The target was an SRPBCC domain-containing protein from Methylocystis sp. B8.

Target sequence: MVQRHIETEIEIEAPAACVWGILTDFNHMPSWNPFITGISGNLAQGETLSLRIAPPGKPAMRFNPVVLALSPNSELRWLGRVFVKGLLDGEHYFLLEPLDEKRTRLRHGEIFSGLLAGMLSGMLPATQQGFEAMNSALKAQAEMRQKS

Starting binder sequence: MSEEEREEFRRRIIRDLERAIEDIEEAMRRGGNRDHLEFLLNHARRLVERLKRGTEDDESLEWIAFLTKIIRKYLEKYLNQ

This is the structural model for those sequences.
């Protein structure tokens, strides 16, 4: 099976708990996030979420990922299936690393796998741009809250 | 999209998928990877049946069109002369 891996990174001047709180507040996600335009469900390991993403310049996609890992203030990871298992699967992750009590490094990535994963070359730049746009928006939200 | 535009778009996707089905069958005749091609054939046929029901919204049609393009690109390695 072919894999493709995208990872982006950004430093945020806010504590990991603050970043985590914004990231996991699904009700407010669409108000600030240009990439994840809808998300709902019970956030717990093994549960299925409802998700809508809108990569720049590509059709919006809806799917129901299963939460693979949930470590508060540290890791959120889920596995989404495009249509059927094995055709095109995406493992999406957010890793928060405290740099100190006021700063956090976010690593935001996805591992694509399945029969068609090797054909995604035309989509990868838009996906990376979407991740970077989300990272910047999350940074702005978190840093805005630190000013209060 | 208007209903007429959606209907025309849906029919175009069906034609592209039916062409992909023919290409999968040809790739199988040429001795391509049977497990992969049968998997793809089954799902391409299911997509055609789904589209023929006529119930997809604009976003779903766009995504199926994109998936169809990806499938056809994948098949090029079997049909390149």
């Amino acid at each position: 099976m072919v894999q493709r891996h995208i990872e982006t990174e950004i430093e945020i001047e806010a504590p990991a708990a603050c970043v985590w709180g914004i990231l996991t507040d699904f009700n407010h996600m669409p108000s600030w996030n240009p990439f994840i335009t809808g998300i709902s469900g019970n956030l717990a390991q093994g549960e299925t979420l409802s998700l809508r993403i809108a990569p720049p310049g590509k059709p919006a996609m809806r799917f129901n990922p299963v939460v693979l890992a949930l470590s508060p203030n540290s890791e959120l990871r889920w596995l989404g299936r495009v249509f059927v298992k094995g055709l095109l699967d995406g493992e999406h992750y957010f890793l928060l690393e405290p740099l100190d009590e006021k700063r956090t490094r976010l690593r935001h990535g996805e591992i694509f796998s399945g029969l068609l994963a090797g054909m995604l070359s035309g989509m990868l730049p838009a996906t990376q741009q979407g991740f970077e746009a989300m990272n910047s928006a999350l940074k702005a939200q978190a840093e805005m809250r630190q000013k209060s | 999209m208007s209903e007429e535009e959606r209907e025309e778009f849906r029919r175009r996707i069906i034609r592209d998928l039916e062409r992909a089905i023919e290409d999968i069958e040809e790739a199988m005749r040429r001795g391509g990877n049977r497990d992969h091609l049968e998997f793809l054939l089954n799902h391409a046929r299911r997509l055609v049946e789904r589209l023929k029901r006529g119930t997809e919204d604009d976003e779903s049609l766009e995504w199926i069109a994109f998936l169809t393009k990806i499938i056809r690109k994948y098949l090029e390695k079997y049909l390149n002369q």

All structures and outcomes here were computed, and none was confirmed by experiment.

## Mutant 1: E62I, I64F, L67V and K73V

Predicted engagement of the target by the E62I, I64F, L67V, K73V mutant fell sharply from that of the starting design, which served as the reference until bettered. These helix 3 positions had reached the target's Pro59, Phe83, Leu87, Met119 and Ser121. The mutant could not be placed reliably on the target, and no single mutation could be blamed.

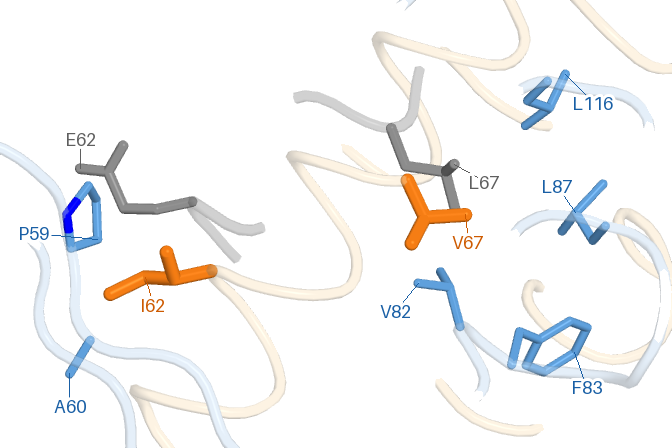
L67V and E62I near the target's Pro59, Phe83 and Leu87, with old side chains gray, new ones orange and target residues blue. In every panel, a dashed line is a polar contact in that particular model; a bond that most other predictions lack is treated as absent in the text.

## Mutant 2: D57S

Introduced into the binder, D57S left predicted affinity about the same. The loop residue Asp57 had formed a salt bridge with the target's Arg62, whereas serine found no lasting partner. That exposed charge pair seemed dispensable, and the reference stayed.

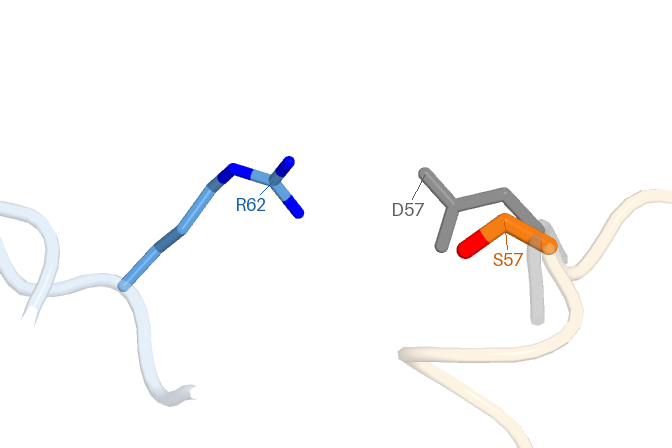
D57S beside the target's Arg62.

## Mutant 3: H36V

Relative to the reference, H36V weakened the modelled association. Histidine and valine both rested against the target's Leu115 from helix 2, and the binder's Lys77 even gained contact with the target's Met119. The contacts did not explain the loss, and His36 stayed.

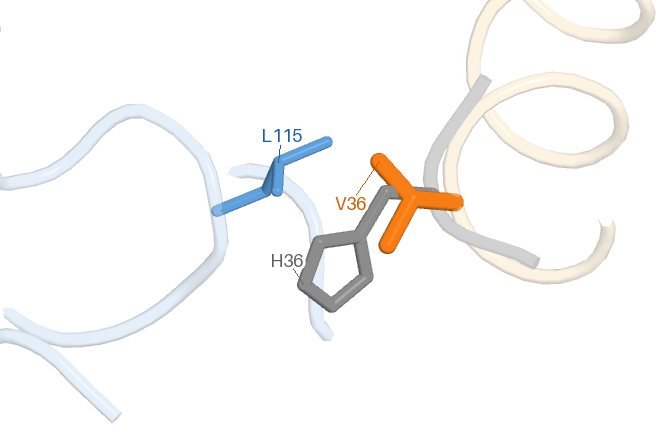
H36V beside the target's Leu115.

## Mutant 4: W63F

Predicted engagement by the W63F mutant was essentially unchanged. In helix 3, Trp63 had spanned the target's Met61, Val82, Phe83 and Met123. The smaller ring kept only Met61 and Val82, and the binder's Glu62 left the target's Pro59. The retained contacts apparently sufficed, but the mutation was not adopted.

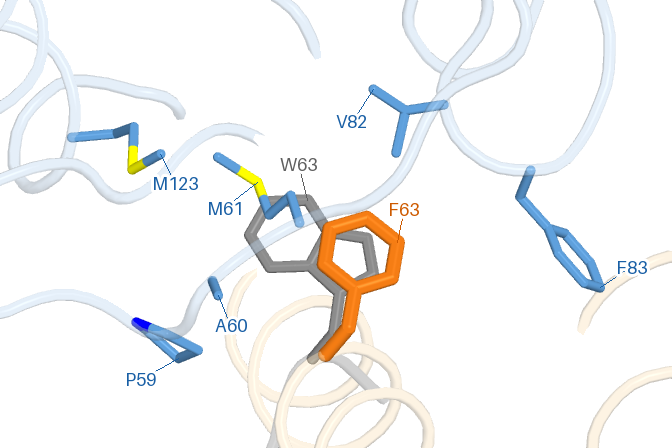
W63F among the target's Met61, Val82, Phe83 and Met123.

## Mutant 5: L47K, D57E, E62F and I70T

Together, L47K, D57E, E62F and I70T roughly conserved the predicted affinity. Binder position 47 lost the target's Phe83, and position 57 lost its salt bridge. Phe62 still met the target's Pro59, Thr70 still met Leu116 and Met119, and the binder's His43 gained Leu87. Gains and losses may have cancelled, and the reference stayed.

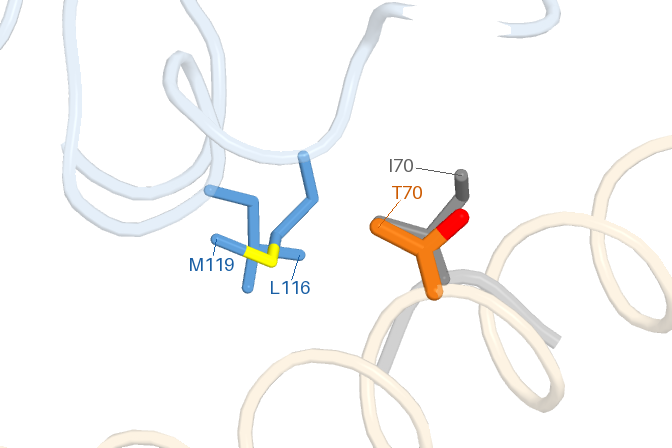
I70T beside the target's Leu116 and Met119.

## Mutant 6: I70L

Compared with the reference, I70L strengthened the predicted association. From helix 3, isoleucine had touched the target's Leu116 and Met119, and leucine extended this to Leu120. Branching farther from the backbone probably let it fit this hydrophobic patch better. The binder's Trp63 also gained a hydrogen bond to the backbone of the target's Arg62 and contact with the target's Phe63, while Glu59 settled against that arginine. This mutant became the reference.

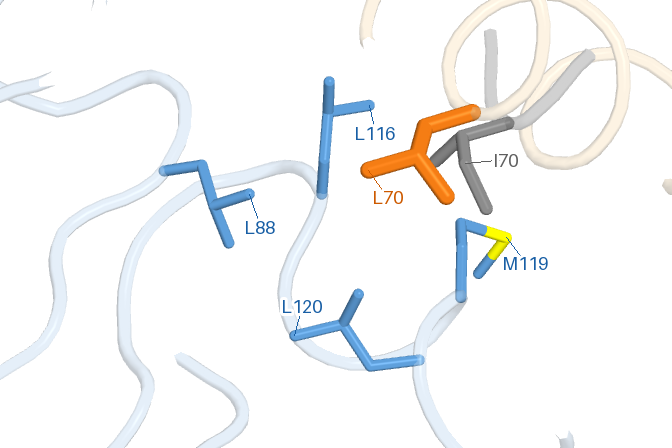
I70L against the target's Leu116, Met119 and Leu120.

## Mutant 7: L70A

Modelled engagement waned with L70A. Where leucine had reached the target's Leu116, Met119 and Leu120, alanine only grazed Leu116 and Met119. A lone methyl group was probably too small to cover the patch, so Leu70 stayed.

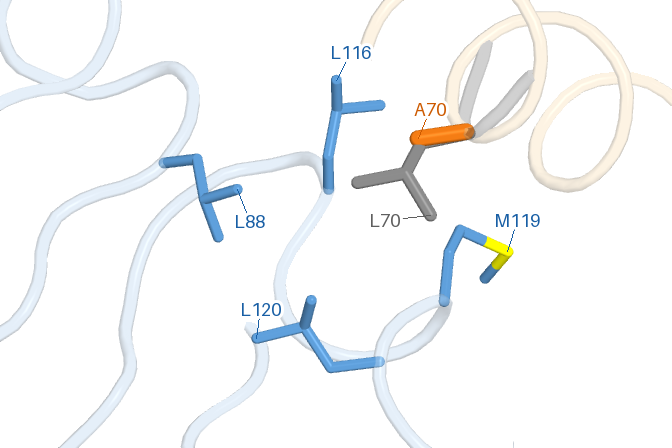
L70A facing the target's Leu116, Met119 and Leu120.

## Mutant 8: W63F with Leu70 in place

In the new reference, W63F again gave a similar predicted affinity. Phenylalanine kept the target's Met61 and Val82 but lost the target's Arg62 and Phe63, including the backbone hydrogen bond, for which its ring has no donor. The binder's Phe66 also left Met61. The hydrogen bond seemed optional, though tryptophan was retained.

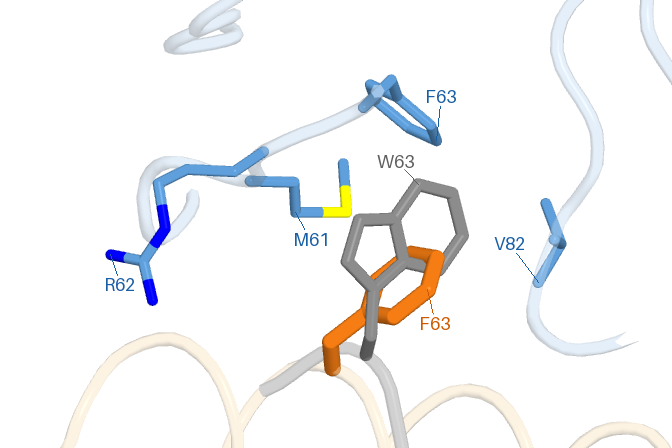
W63F near the target's Met61, Arg62, Phe63 and Val82.

## Mutant 9: K73V

Against the reference, K73V weakened the computed association. Both side chains touched the target's Met119, which the binder's Lys77 now reached too. Farther away, the binder's Glu59 and Trp63 lost contacts around the target's Arg62 and Phe63. Valine, a poorer helix former than lysine, may have subtly shifted helix 3, and Lys73 was kept.

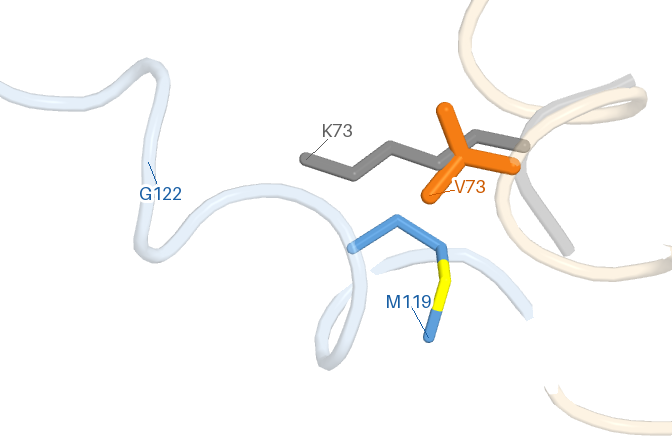
K73V near the target's Met119 and Gly122.

## Mutant 10: H43I

Predicted engagement intensified with H43I. In helix 2, histidine had lain against the target's Phe83 and Val84. Isoleucine added Leu87, and the binder's Arg46 gained Phe83. A nonpolar side chain plausibly suited this greasy loop, even though helix 3 gave up some contacts with the target's Met61 and Arg62. The mutant became the reference, carrying Ile43 and Leu70.

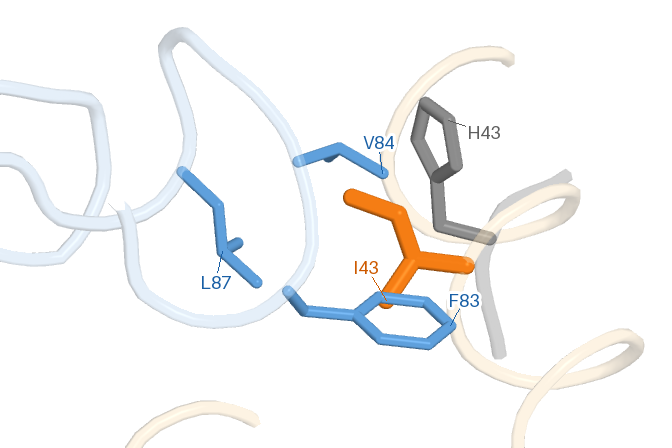
H43I against the target's Phe83, Val84 and Leu87.

## Mutant 11: I71L

Placed in helix 3, I71L compromised the predicted affinity. Both residues merely brushed the target's Leu116, yet the binder's Phe39, in helix 2, lost the target's Gly86 and Leu87. This suggested that position 71 helped to arrange the binder's helices. Ile71 stayed.

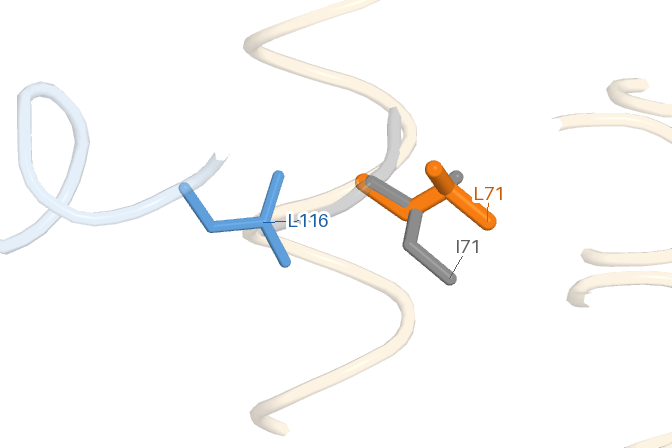
I71L near the target's Leu116.

## Mutant 12: I71Q

Relative to the reference, I71Q greatly weakened the predicted association. Isoleucine had made only glancing contact with the target's Leu116, but with glutamine no dependable bound arrangement emerged. A polar amide may have disturbed the binder's own packing more severely than leucine had. The mutation was dropped.

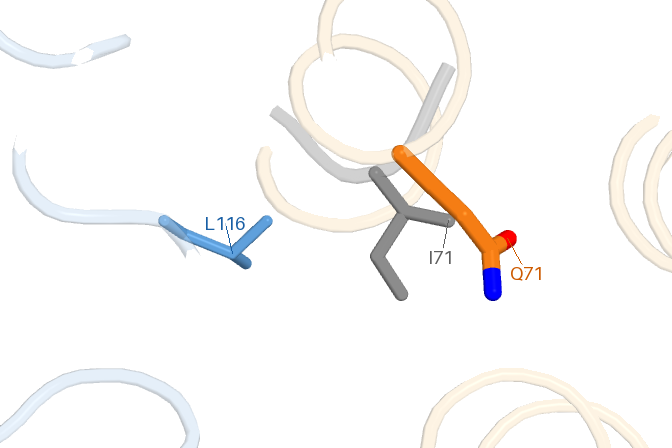
I71Q near the target's Leu116, with the mutant laid onto the reference's pose.

## Mutant 13: I43D

Computed engagement dropped steeply with I43D. Isoleucine had nestled against the target's Phe83, Val84 and Leu87, while the aspartate mutant had no convincing placement. Shielding a carboxylate from water on such a nonpolar surface was probably too costly. The reference stood.

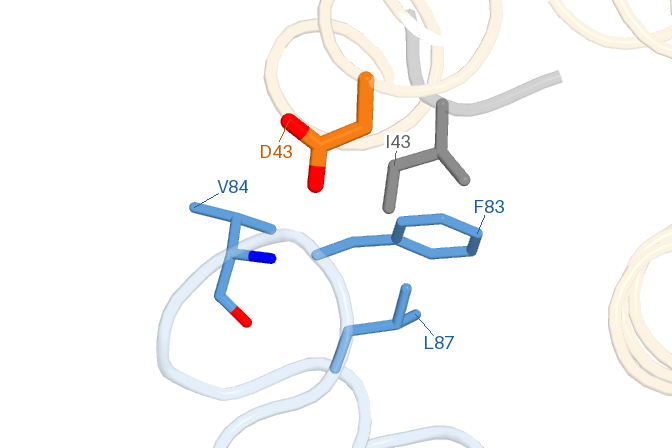
I43D beside the target's Phe83, Val84 and Leu87.

## Mutant 14: L67F

Introduced into helix 3, L67F severely compromised the predicted affinity. Leucine had touched the target's Val82 and Leu87. Phenylalanine added Phe83 and Leu116, while the binder's Arg46 lost Phe83. The bulky ring may have crowded the interface, a reminder that more contacts need not mean a better fit. Leu67 stayed.

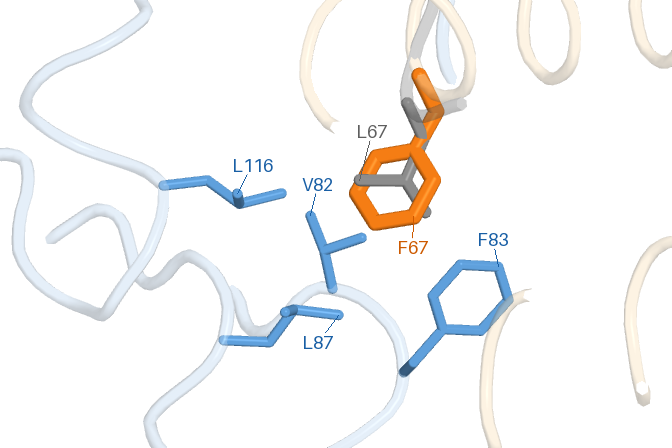
L67F among the target's Val82, Phe83, Leu87 and Leu116.

## Mutant 15: I43Q, E56D, E62N and F66I

Compared with the reference, the combination of I43Q, E56D, E62N and F66I strengthened the modelled association. The binder's Asn62 kept the contact with the target's Pro59 and added a hydrogen bond to the backbone of Ala60. Ile66 reached the target's Met61 as well as Met123, which phenylalanine had already touched. Gln43 held Phe83 and Val84 but released Leu87, and loop position 56 made no lasting contact before or after.

Elsewhere, the binder's Glu59 gained the target's Met61 and Arg62, Trp63 gained Phe83, and Phe39 lost Leu115. A closer fit of helix 3 along the target's residues 59 to 62 was a plausible explanation, but no mutation could be credited alone. All four entered the new reference.

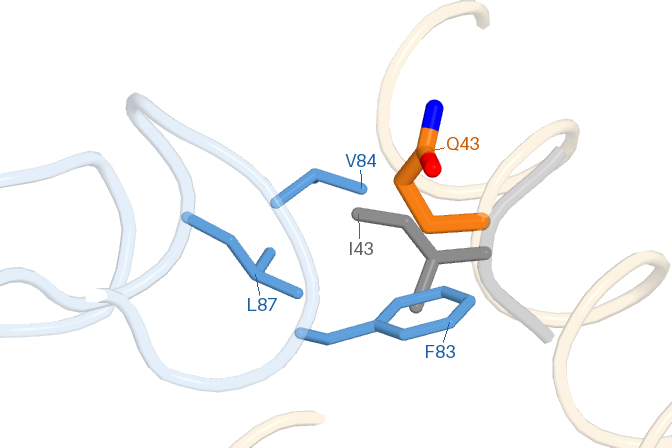
I43Q beside the target's Phe83, Val84 and Leu87.

## Mutant 16: L40R, R46P, S60D and I66L

Predicted engagement by the L40R, R46P, S60D, I66L mutant collapsed. The binder's Leu40 had touched the target's Leu115, Arg46 had met Phe83, Ser60 had hydrogen bonded to Arg62, and Ile66 had covered Met61 and Met123. The mutant had no trustworthy binding geometry. Proline could have broken helix 2, and arginine was an unlikely partner for Leu115, but neither was tested alone. The reference stayed.

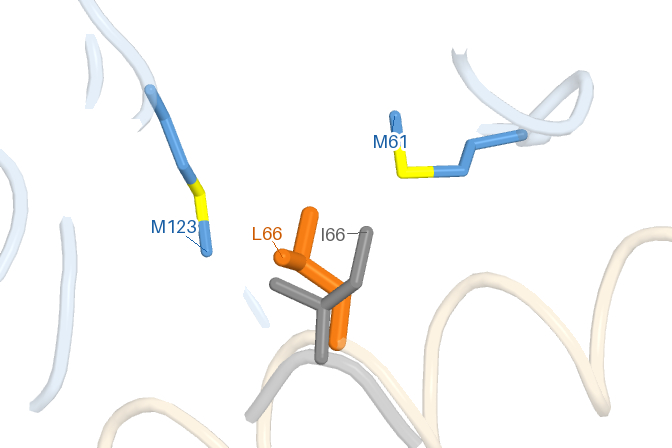
I66L near the target's Met61 and Met123, with the mutant laid onto the reference's pose.

## Mutant 17: L67V

On its own, L67V largely conserved the predicted affinity. Leucine had rested against the target's Val82, Leu87 and Leu116, which valine only skimmed. This position seemed to tolerate a smaller side chain far more readily than a larger one. With no gain, Leu67 was kept.

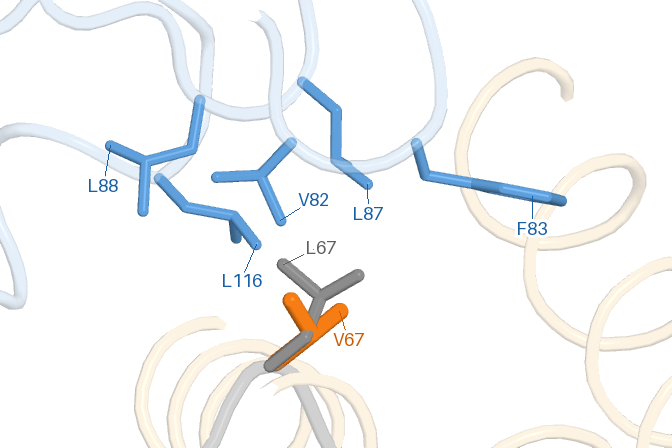
L67V near the target's Val82, Leu87 and Leu116.

## Mutant 18: R46V, L47A, R50Y and N62K

Against the reference, R46V, L47A, R50Y and N62K together greatly weakened the predicted association. The binder's Arg46 and Leu47 had flanked the target's Phe83, with Arg50 at its fringe, while Asn62 had met Pro59 and the Ala60 backbone. No reliable complex emerged. Disturbing both sites at once may have been too much, and the set was dropped.

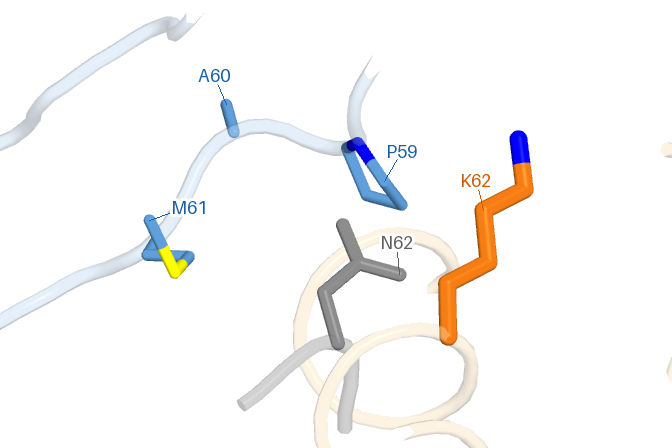
N62K near the target's Pro59, Ala60 and Met61.

## Mutant 19: Q43E

Modelled engagement declined sharply with Q43E. Glutamine had touched the target's Phe83 and Val84, but glutamate kept only Val84, and the binder's Ser60 lost its hydrogen bond to the target's Arg62. The two side chains are nearly identical in shape, so negative charge was the likely cause, as with aspartate. Gln43 stayed.

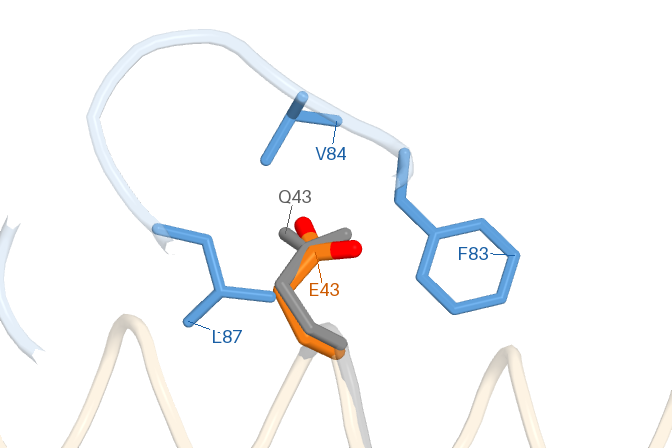
Q43E beside the target's Phe83, Val84 and Leu87.

## What this target wants from a binder

The best design was mutant 15. It differed from the start by H43Q, E56D, E62N, F66I and I70L, and had a confidently modelled interface with far better predicted binding.

Final binder sequence: MSEEEREEFRRRIIRDLERAIEDIEEAMRRGGNRDHLEFLLNQARRLVERLKRGTDDDESLNWIAILTKLIRKYLEKYLNQ

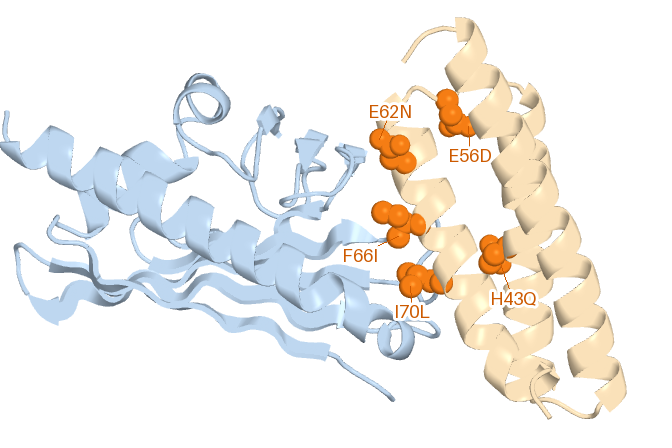
The final complex, with the target pale blue, the binder pale orange and side chains that differ from the start shown as orange spheres.

The predictions favored two helices covering a mostly hydrophobic surface. In helix 2, the binder's His36, Phe39, Leu40, Arg46 and Leu47 lay along the target's Leu115 and the loop from Phe83 to Leu87. Position 43 did best uncharged, with isoleucine or, alongside other mutations, glutamine.

In helix 3, the predictions favored leucine at 70 for the target's Leu116, Met119 and Leu120, leucine or valine at 67, and either tryptophan or phenylalanine at 63 against the target's Met61 and Val82. Ile71 and Lys73 were worth keeping, the former apparently as internal support. The binder's Asn62 and Ile66 were supported only as part of a group, and Tyr74 covered the target's Leu115, Leu116 and Met119 but was never varied. The salt bridge from the binder's Asp57 appeared optional.

The predictions argued most strongly against an acidic residue at binder position 43, phenylalanine at 67 and glutamine at 71. They also disfavored alanine at 70, leucine at 71, and valine at 36 or 73.